# Side-chain substitutions in a nanobody designed against a Parcubacteria rhodanese domain-containing protein

## The starting design

The starting design was a 121-residue nanobody (VHH) directed at a rhodanese domain-containing protein from the Parcubacteria group. All complex structures and effects on binding described here were computed, not measured.

Target: MNSRQAYLQLRTHLLDCNMMEVTPQRLKEEVEKGTSMSIVDLQDAHEYEHSHIPGAVNIEFEKFEVEYTDILRDKDQTIVLYGEYDELGKGSESASTLEAAGYTKVGRVVGGLMGWKEAGYPTDGGRES

Starting nanobody: QVQLVESGGGLVQAGGSLRLSCTASGYSFSRRDFAWYRQAPGKERELVAAILFDGKAGYADSVKGRFTISRDNTKNTVSLQMDSLKPEDTAVYYCNAPARYESESEDYDFWGQGTQVTVSS

The predicted pose of the binder on its target:
């Protein structure tokens, strides 16, 4: 019996109820069109410096609850969040936090940074750890 | 170290109610999810209910409308109110703080020792 899978399915359902999902392909299109949005990278600062989606700002997941209000001031701007490669994790939690705080256009990047790279899109960074 | 301690189990007649409680110690309660599982003799352990860090709750189909999970972050307590109990609800009930997506650490997947619930007809 894989009761952990039952929990993960339930968690995904509860977190994704009102959440927008953005594929890497759609995100690239919106950036190329010049759409006004915030792309939030939830990686540790070290990982962000090494590799991130172009244009993303870093708010480390462990500091998200403390820092987001100072960085994400426009509750009506489109905000998409991502982590390294855990689609059911950090992005979904941080998006749920923003939705509970009254942010109206919040989503997550499907597949996170890994999904972006697998789609063949370039990253910014290049710093060695 | 983290401990989860269940209480409130016992014997109850069908149609009755029980309230289970789980208290966490040594644990940062407010950012974590909690769940109740149950296991009847000869059956696999099954998820009963979960409550997320933000208070969203979900239930197995077999208990929807009869069971209510709740949390009190100030008392580090998760509760399961069980109404309209049936003999098939008889099981050992376990409080669980499931491992989050921090994939390297089984230390974050914590279980209580369980409390017996017996529903007689």
């Amino acid at each position: 019996m894989n009761s952990r899978q039952a929990y993960l399915q339930l968690r995904t359902h509860l977190l994704d109820c009102n959440m927008m999902e953005v594929t890497p392909q759609r995100l690239k299109e919106e950036v190329e069109k010049g759409t006004s949005m915030s792309i939030v990278d939830l990686q540790d600062a070290h990982e962000y410096e090494h590799s991130h989606i172009p244009g993303a700002v870093n708010i480390e997941f462990e500091k998200f609850e403390v820092e987001y209000t100072d960085i994400l001031r426009d509750k009506d701007q489109t905000i998409v969040l991502y982590g390294e490669y855990d689609e059911l994790g950090k992005g979904s939690e941080s998006a749920s936090t923003l939705e509970a705080a009254g942010y109206t256009k919040v989503g997550r990047v499907v597949g996170g940074l890994m999904g972006w790279k697998e789609a063949g899109y370039p990253t910014d960074g290049g710093r060695e750890s | 170290q983290v401990q989860l301690v269940e209480s409130g189990g016992g014997l109850v007649q069908a149609g009755g109610s029980l309230r289970l409680s789980c208290t966490a110690s040594g644990y940062s309660f407010s950012r974590r999810d909690f769940a109740w599982y149950r296991q009847a003799p000869g059956k696999e352990r099954e998820l009963v209910a979960a409550i997320l860090f933000d208070g969203k709750a979900g239930y197995a189909d077999s208990v929807k409308g009869r069971f209510t999970i709740s949390r009190d972050n100030t008392k580090n307590t998760v509760s399961l109110q069980m109404d309209s109990l049936k003999p098939e609800d008889t099981a050992v009930y376990y409080c669980n703080a499931p491992a989050r997506y921090e994939s390297e650490s089984e230390d974050y997947d914590f279980w209580g020792q369980g409390t017996q619930v017996t529903v007689s007809s």

Numbering was sequential along each chain, with no antibody scheme applied. The nanobody lay along the target's N-terminal helix, with framework Y37 against target S3 and L47 against target A6 and Y7. In CDR1, D33 engaged target Y7 and R11. CDR2 reached target L14, L15, E93 and S96, while CDR3 stretched from target R4 to K90 and E93.

Each candidate was made from, and compared with, the best design so far, called the template. All substitutions were in the nanobody.

## The CDR loops and the target helices

The first candidate carried D54L+K56R+Y101L. D54 and K56 had hydrogen-bonded to target S96, K56 also touching L14, and Y101 had rested against target F61, G89 and K90. Predicted affinity increased, and this became the template. In a shifted pose, L54 met target F61, F64 and E93, R56 hydrogen-bonded to target L14 and S96, and L101 moved to target L8, R11 and L88. Added nonpolar contact may have helped, although no substitution could be credited alone.

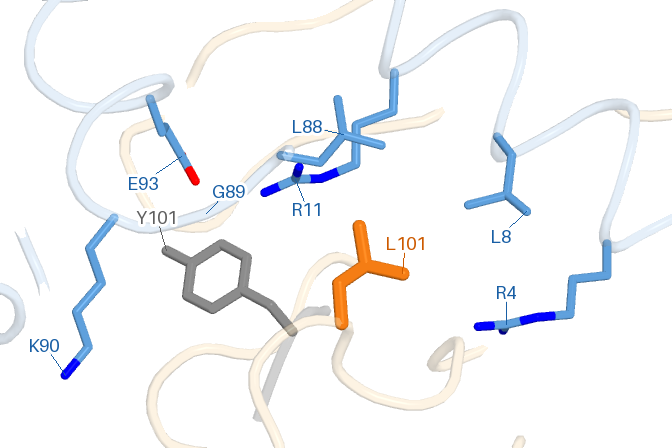
Y101L near target L8, R11, L88 and K90, with the old side chain in gray, the new one in orange and target residues in blue. In every panel, a dashed line is a polar contact in that particular model; a bond that most other predictions lack is treated as absent in the text.

R31D reversed the charge of a CDR1 residue that formed a salt bridge with target D44, touched F61 and lay near K90. The candidate ranked far worse and was discarded. No reliable pose emerged, possibly because the aspartate was repelled by target D44 and E62.

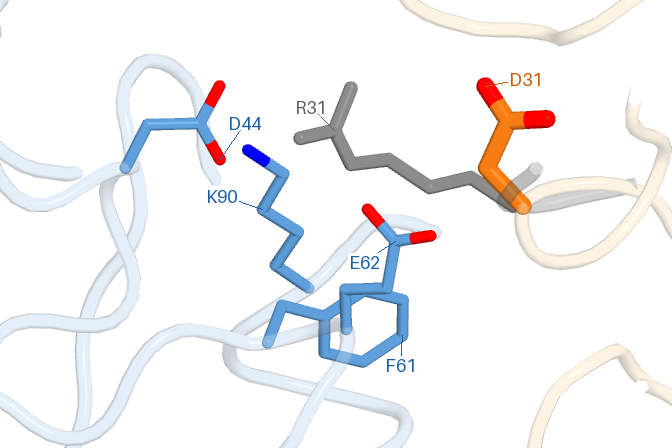
R31D overlaid on the template pose, with target D44, F61, E62 and K90.

L52M+D109L altered L52, which nestled among target R11, L14, L15 and E93, and D109, which paired with target R4. The pair was predicted to weaken binding greatly and was not kept. The complex could not be modelled with confidence, and either a poorer nonpolar fit or the missing salt bridge could have been responsible.

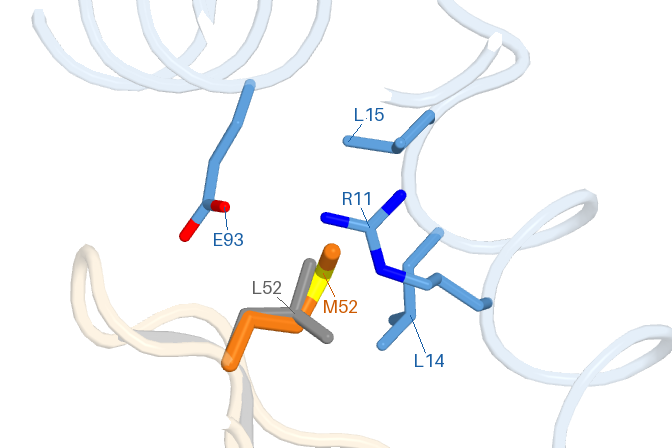
L52M overlaid on the template pose, with target R11, L14, L15 and E93.

R31H+L54N replaced both the arginine paired with target D44 and the leucine against target F61, F64 and E93. It underperformed badly in silico, and the template stood. Its placement was uncertain; a polar amide plausibly suited the target's phenylalanines poorly, but the histidine may also have contributed.

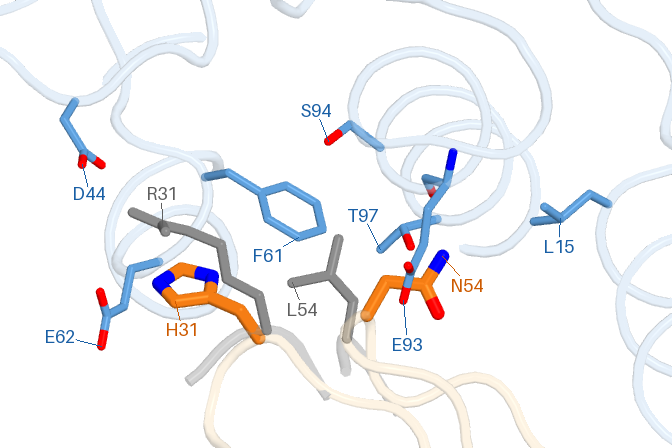
R31H+L54N overlaid on the template pose, with target D44, F61, E62 and E93.

In F53L+P98T, the outgoing phenylalanine had contacted target F61 and E62, and the proline target Y7. Predicted affinity decreased, so neither substitution was retained. L53 kept target F61 but not E62, T98 still touched target Y7, and D33 lost its salt bridge to target R11. A smaller side chain at 53 or a less rigid CDR3 might have loosened the fit.

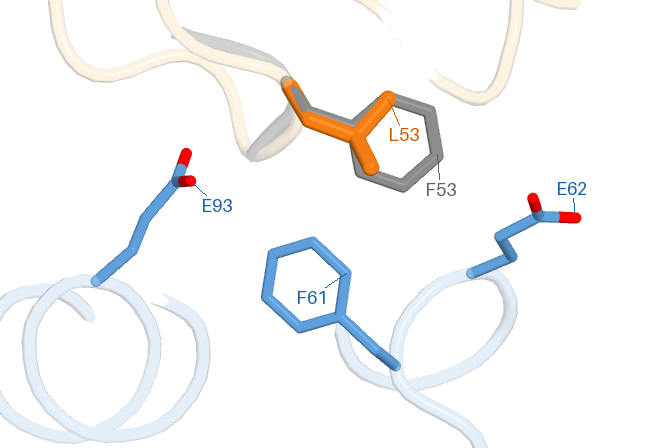
F53L with target F61, E62 and E93.

D33L removed a carboxylate that hydrogen-bonded to target Y7 and paired with R11, but also sat near the like-charged target E93. The candidate ranked far below the template and was dropped. It had no dependable pose, suggesting that the polar bonds mattered more than any repulsion.

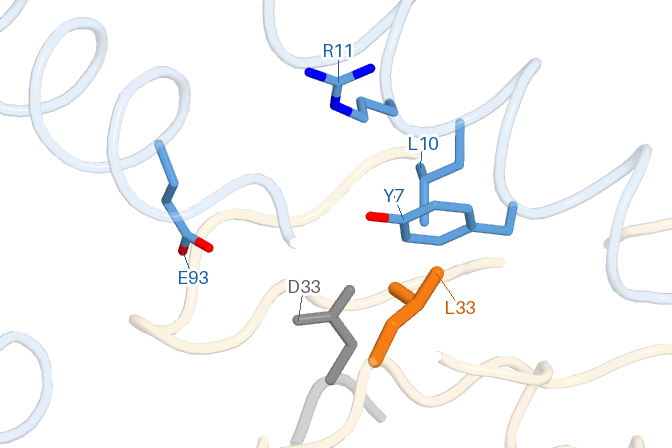
D33L with target Y7, L10, R11 and E93.

## CDR2 and the flanking loops

G58E added a side chain where glycine had only grazed target L10 and L14. It was expected to reduce affinity and was set aside. E58 lay against target L10, H13 and L14, while R56 lost its hydrogen bond to the target L14 backbone. A polar group beside these leucines may have cost more than the added contact returned.

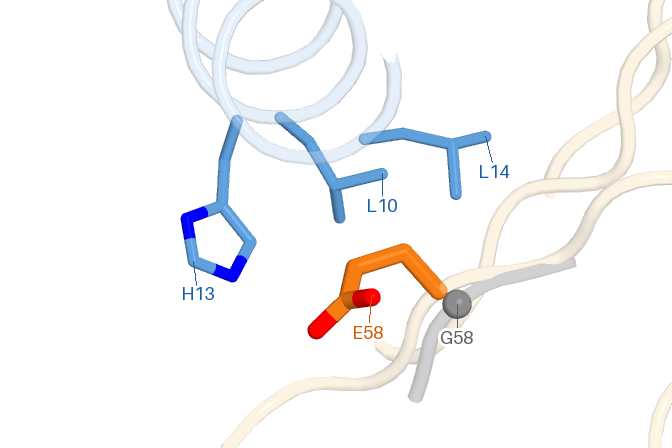
G58E with target L10, H13 and L14.

L54M exchanged the leucine against target F61, F64 and E93 for an unbranched nonpolar residue. This candidate ranked worse and was not adopted. The pose shifted, M54 merely brushed target L15 and S96, and S30 and R31 lost their contacts with target E62, D44 and F61. The site therefore seemed to favor leucine's shape as well as its hydrophobicity.

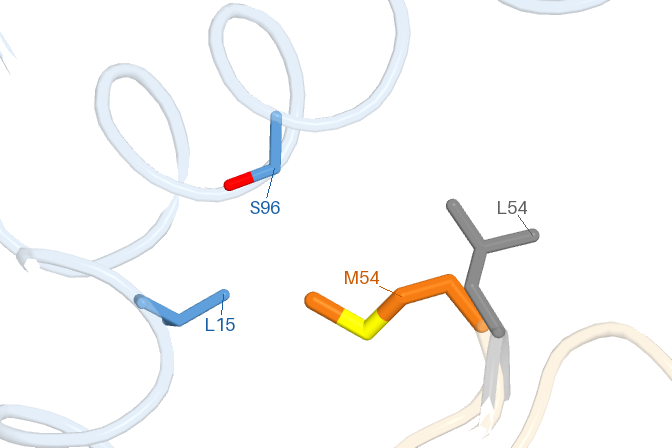
L54M with target L15 and S96, the earlier nanobody overlaid on the new pose.

F53Q+R56M+G58Q changed the ring against target F61 and E62, the arginine bonded to target L14 and S96, and the glycine near target L10. The combination was predicted to weaken binding, leaving the template in place. Q53 lost target E62, M56 touched target L14 and S96 without hydrogen bonds, and Q58 made the contacts E58 had. The result echoed the earlier ones at 53 and 58 without separating them.

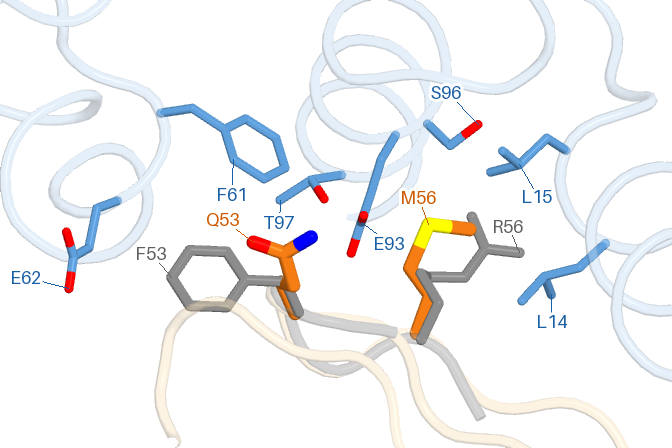
F53Q and R56M with target L14, F61, E62 and S96.

A50W+A99Q+E102N enlarged A50, which skimmed target Y7 and L10, and A99, which skimmed target R4. It also neutralized E102, which touched target G89 and K90 near the acidic E84. Predicted affinity fell sharply, and the candidate was rejected. No convincing pose was found; crowding by the tryptophan was one possible cause.

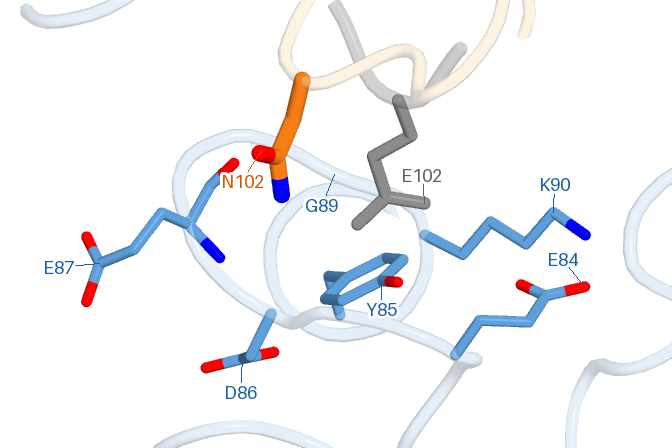
E102N overlaid on the template pose, with target E84, Y85, G89 and K90.

R31G+R56S removed the arginines that engaged target D44 and F61 (R31) and target L14 and S96 (R56). The candidate outperformed the template in silico and replaced it. G31 and S56 made little contact, S30 traded its hydrogen bond to target E62 for packing, and E102 gained target Y85. These contacts did not readily explain the gain, but the D44 salt bridge was evidently dispensable.

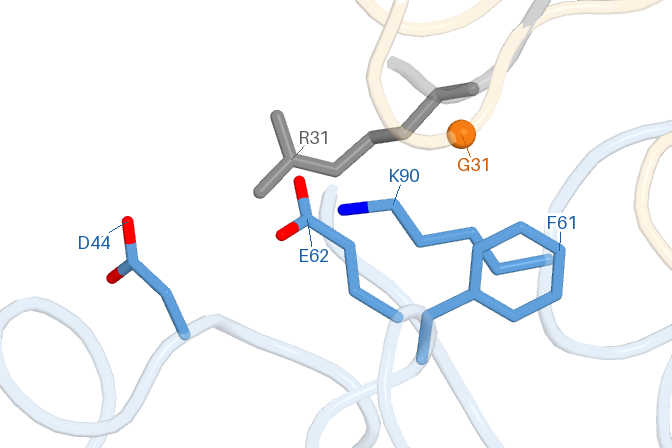
R31G with target D44, F61, E62 and K90.

## CDR3 and the interface center

L52T+E102F affected the leucine among target R11, L14, L15 and E93 and the glutamate now hydrogen-bonded to the backbone of target E84 and K90. It ranked much worse and was abandoned. With no trustworthy pose, the loss could have reflected reduced nonpolar contact at 52, the bulky ring at 102, or both.

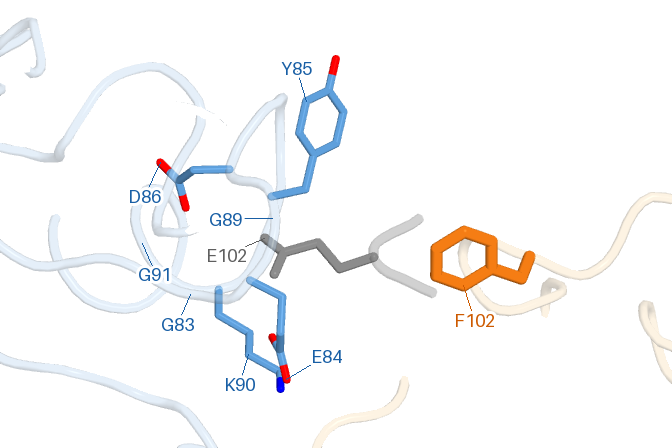
E102F overlaid on the template pose, with target E84, Y85, D86 and K90.

E104L changed a CDR3 residue with no persistent target contact. Predicted affinity was essentially unchanged, and the template kept its glutamate. L104 reached Y85 in a target loop, a contact apparently too peripheral to matter.

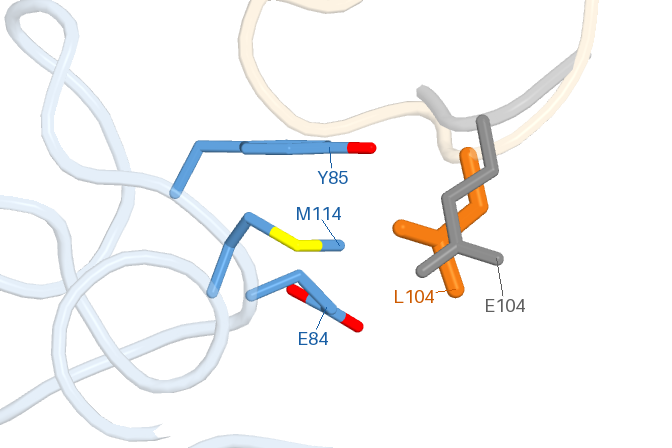
E104L with target E84, Y85 and M114.

F53Y+A99G+L101Y modified F53 against target F61 and E62, A99 at the edge of target R4, and L101 against target R11 and L88. The set was expected to reduce affinity and was not carried forward. Y53 added a hydrogen bond to the target E62 backbone and G99 bonded to target R4, but Y101 also lay against R4, away from the leucine's partners. Losing that packing may have outweighed the new bonds.

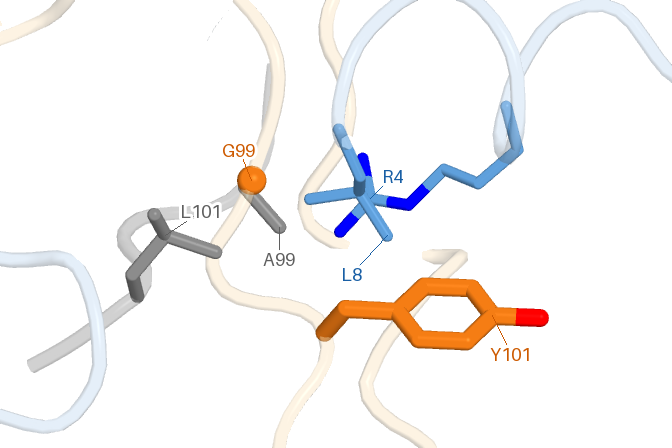
A99G and L101Y with target R4 and L8, the earlier nanobody overlaid on the new pose.

F53T+L54G shrank the neighboring residues that together covered target F61, E62, E93 and T97. The candidate strongly underperformed in silico and was discarded. Its pose was unresolved, consistent with the removal of much of the nonpolar surface facing target F61.

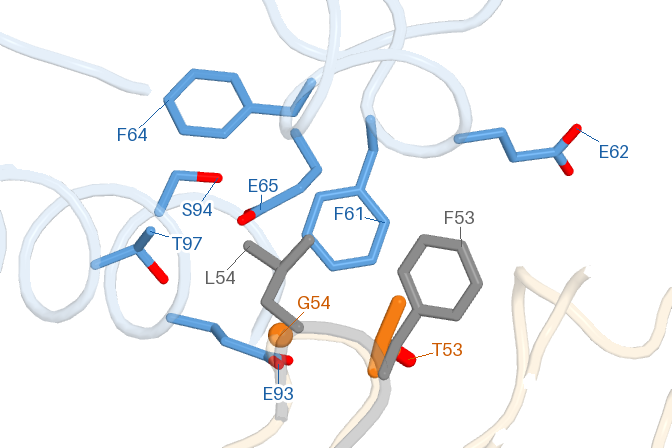
F53T+L54G overlaid on the template pose, with target F61, E62, E93 and T97.

D33L was tried again on the newer template, where the aspartate still bonded to target Y7 and R11. Predicted affinity again decreased steeply, and D33 stayed. L33 touched target Y7 and L10 in a shifted pose, and framework Y37 and L47 lost target S3 and A6. The aspartate's polar bonds probably helped to position the nanobody along this helix.

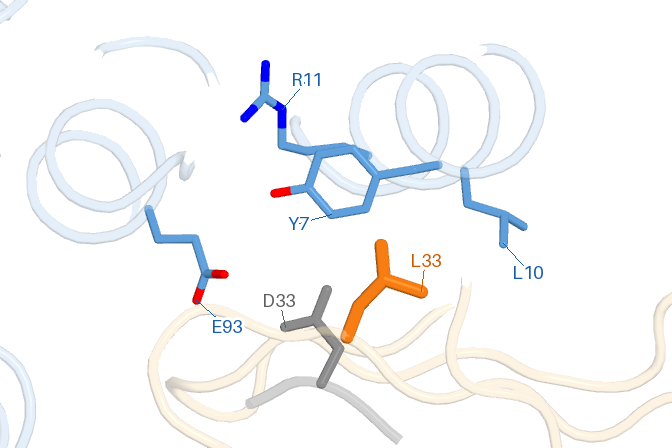
D33L in the newer template, with target Y7, L10, R11 and E93.

## The CDR2 turn and adjoining strand

S56Y+Y59F altered residues in only slight contact with target L14 and L10, respectively. The pair ranked far worse and was not retained. No confident placement was obtained. A rigid ring at 56 may have crowded the target, though the loss of the Y59 hydroxyl was not tested separately.

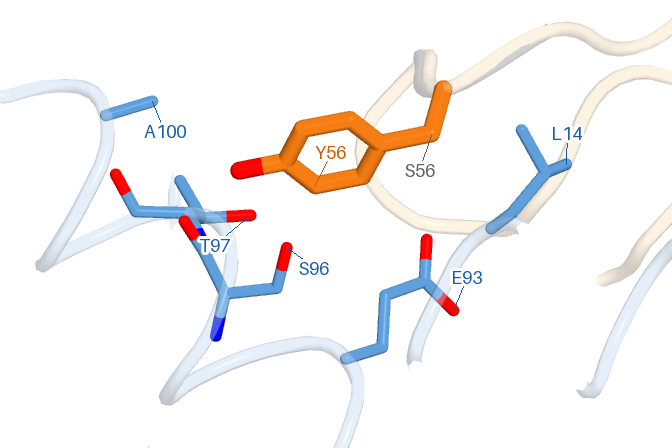
S56Y overlaid on the template pose, with target L14, E93, S96 and T97.

G55H introduced an imidazole where glycine had scarcely reached target E93. It was predicted to strengthen binding and became the template. H55 and framework N73 both hydrogen-bonded to target E65, and L54 gained target S94, while L101 and E102 lost target L88 and Y85. Supplying donors to a previously unengaged carboxylate was the likely benefit.

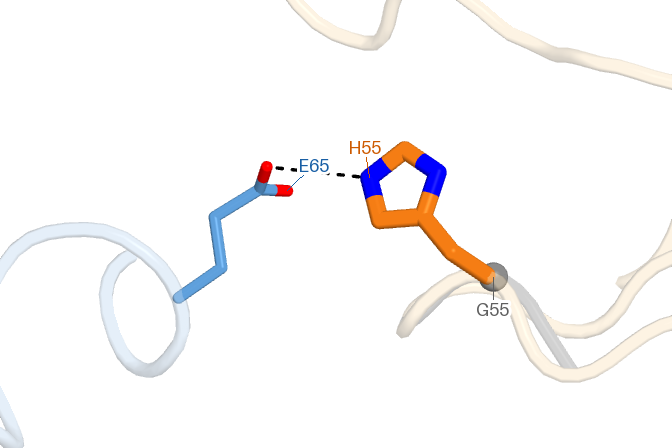
G55H with target E65.

## The resulting interface

The best design overall carried R31G+D54L+G55H+K56S+Y101L relative to the start. It ranked far better than the starting nanobody, and its interface was predicted with confidence.

Final nanobody: QVQLVESGGGLVQAGGSLRLSCTASGYSFSGRDFAWYRQAPGKERELVAAILFLHSAGYADSVKGRFTISRDNTKNTVSLQMDSLKPEDTAVYYCNAPARLESESEDYDFWGQGTQVTVSS

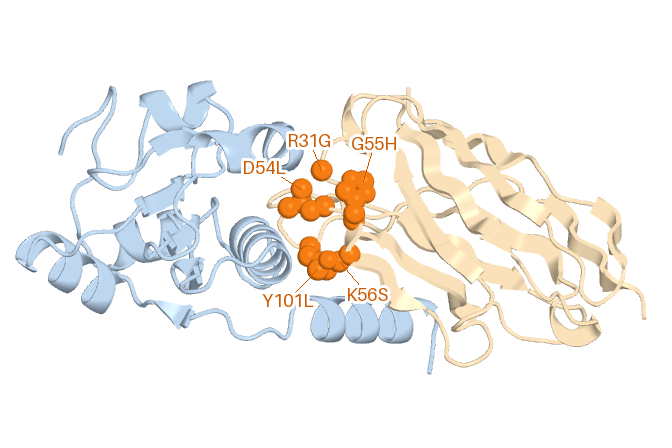
The final complex, with the target in pale blue, the nanobody in pale orange and side chains differing from the start as orange spheres.

The predictions favored polar anchoring on the target's N-terminal helix, combined with closely fitting nonpolar side chains in CDR2. The clearest preferences, each tested by a single substitution, were aspartate at nanobody position 33 for target Y7 and R11, leucine at 54 for the patch around target F61 and F64, and histidine at 55 as a hydrogen-bond partner for target E65.

Evidence from combined substitutions supported L52 against target L14 and L15, F53 against target F61 and E62, L101 against target L8 and R11, and small residues at 31 and 56. It also favored keeping nanobody E102 and the salt bridge from D109 to target R4. Framework Y37 and L47 contacted the N-terminal helix but were never varied.

The predictions disfavored an acid at nanobody position 31, leucine at 33, methionine at 54 and long polar side chains at 58 and, less certainly, large rings at 50, 56 and 102. Extra contact alone, as at 58 and 104, brought no predicted gain in affinity.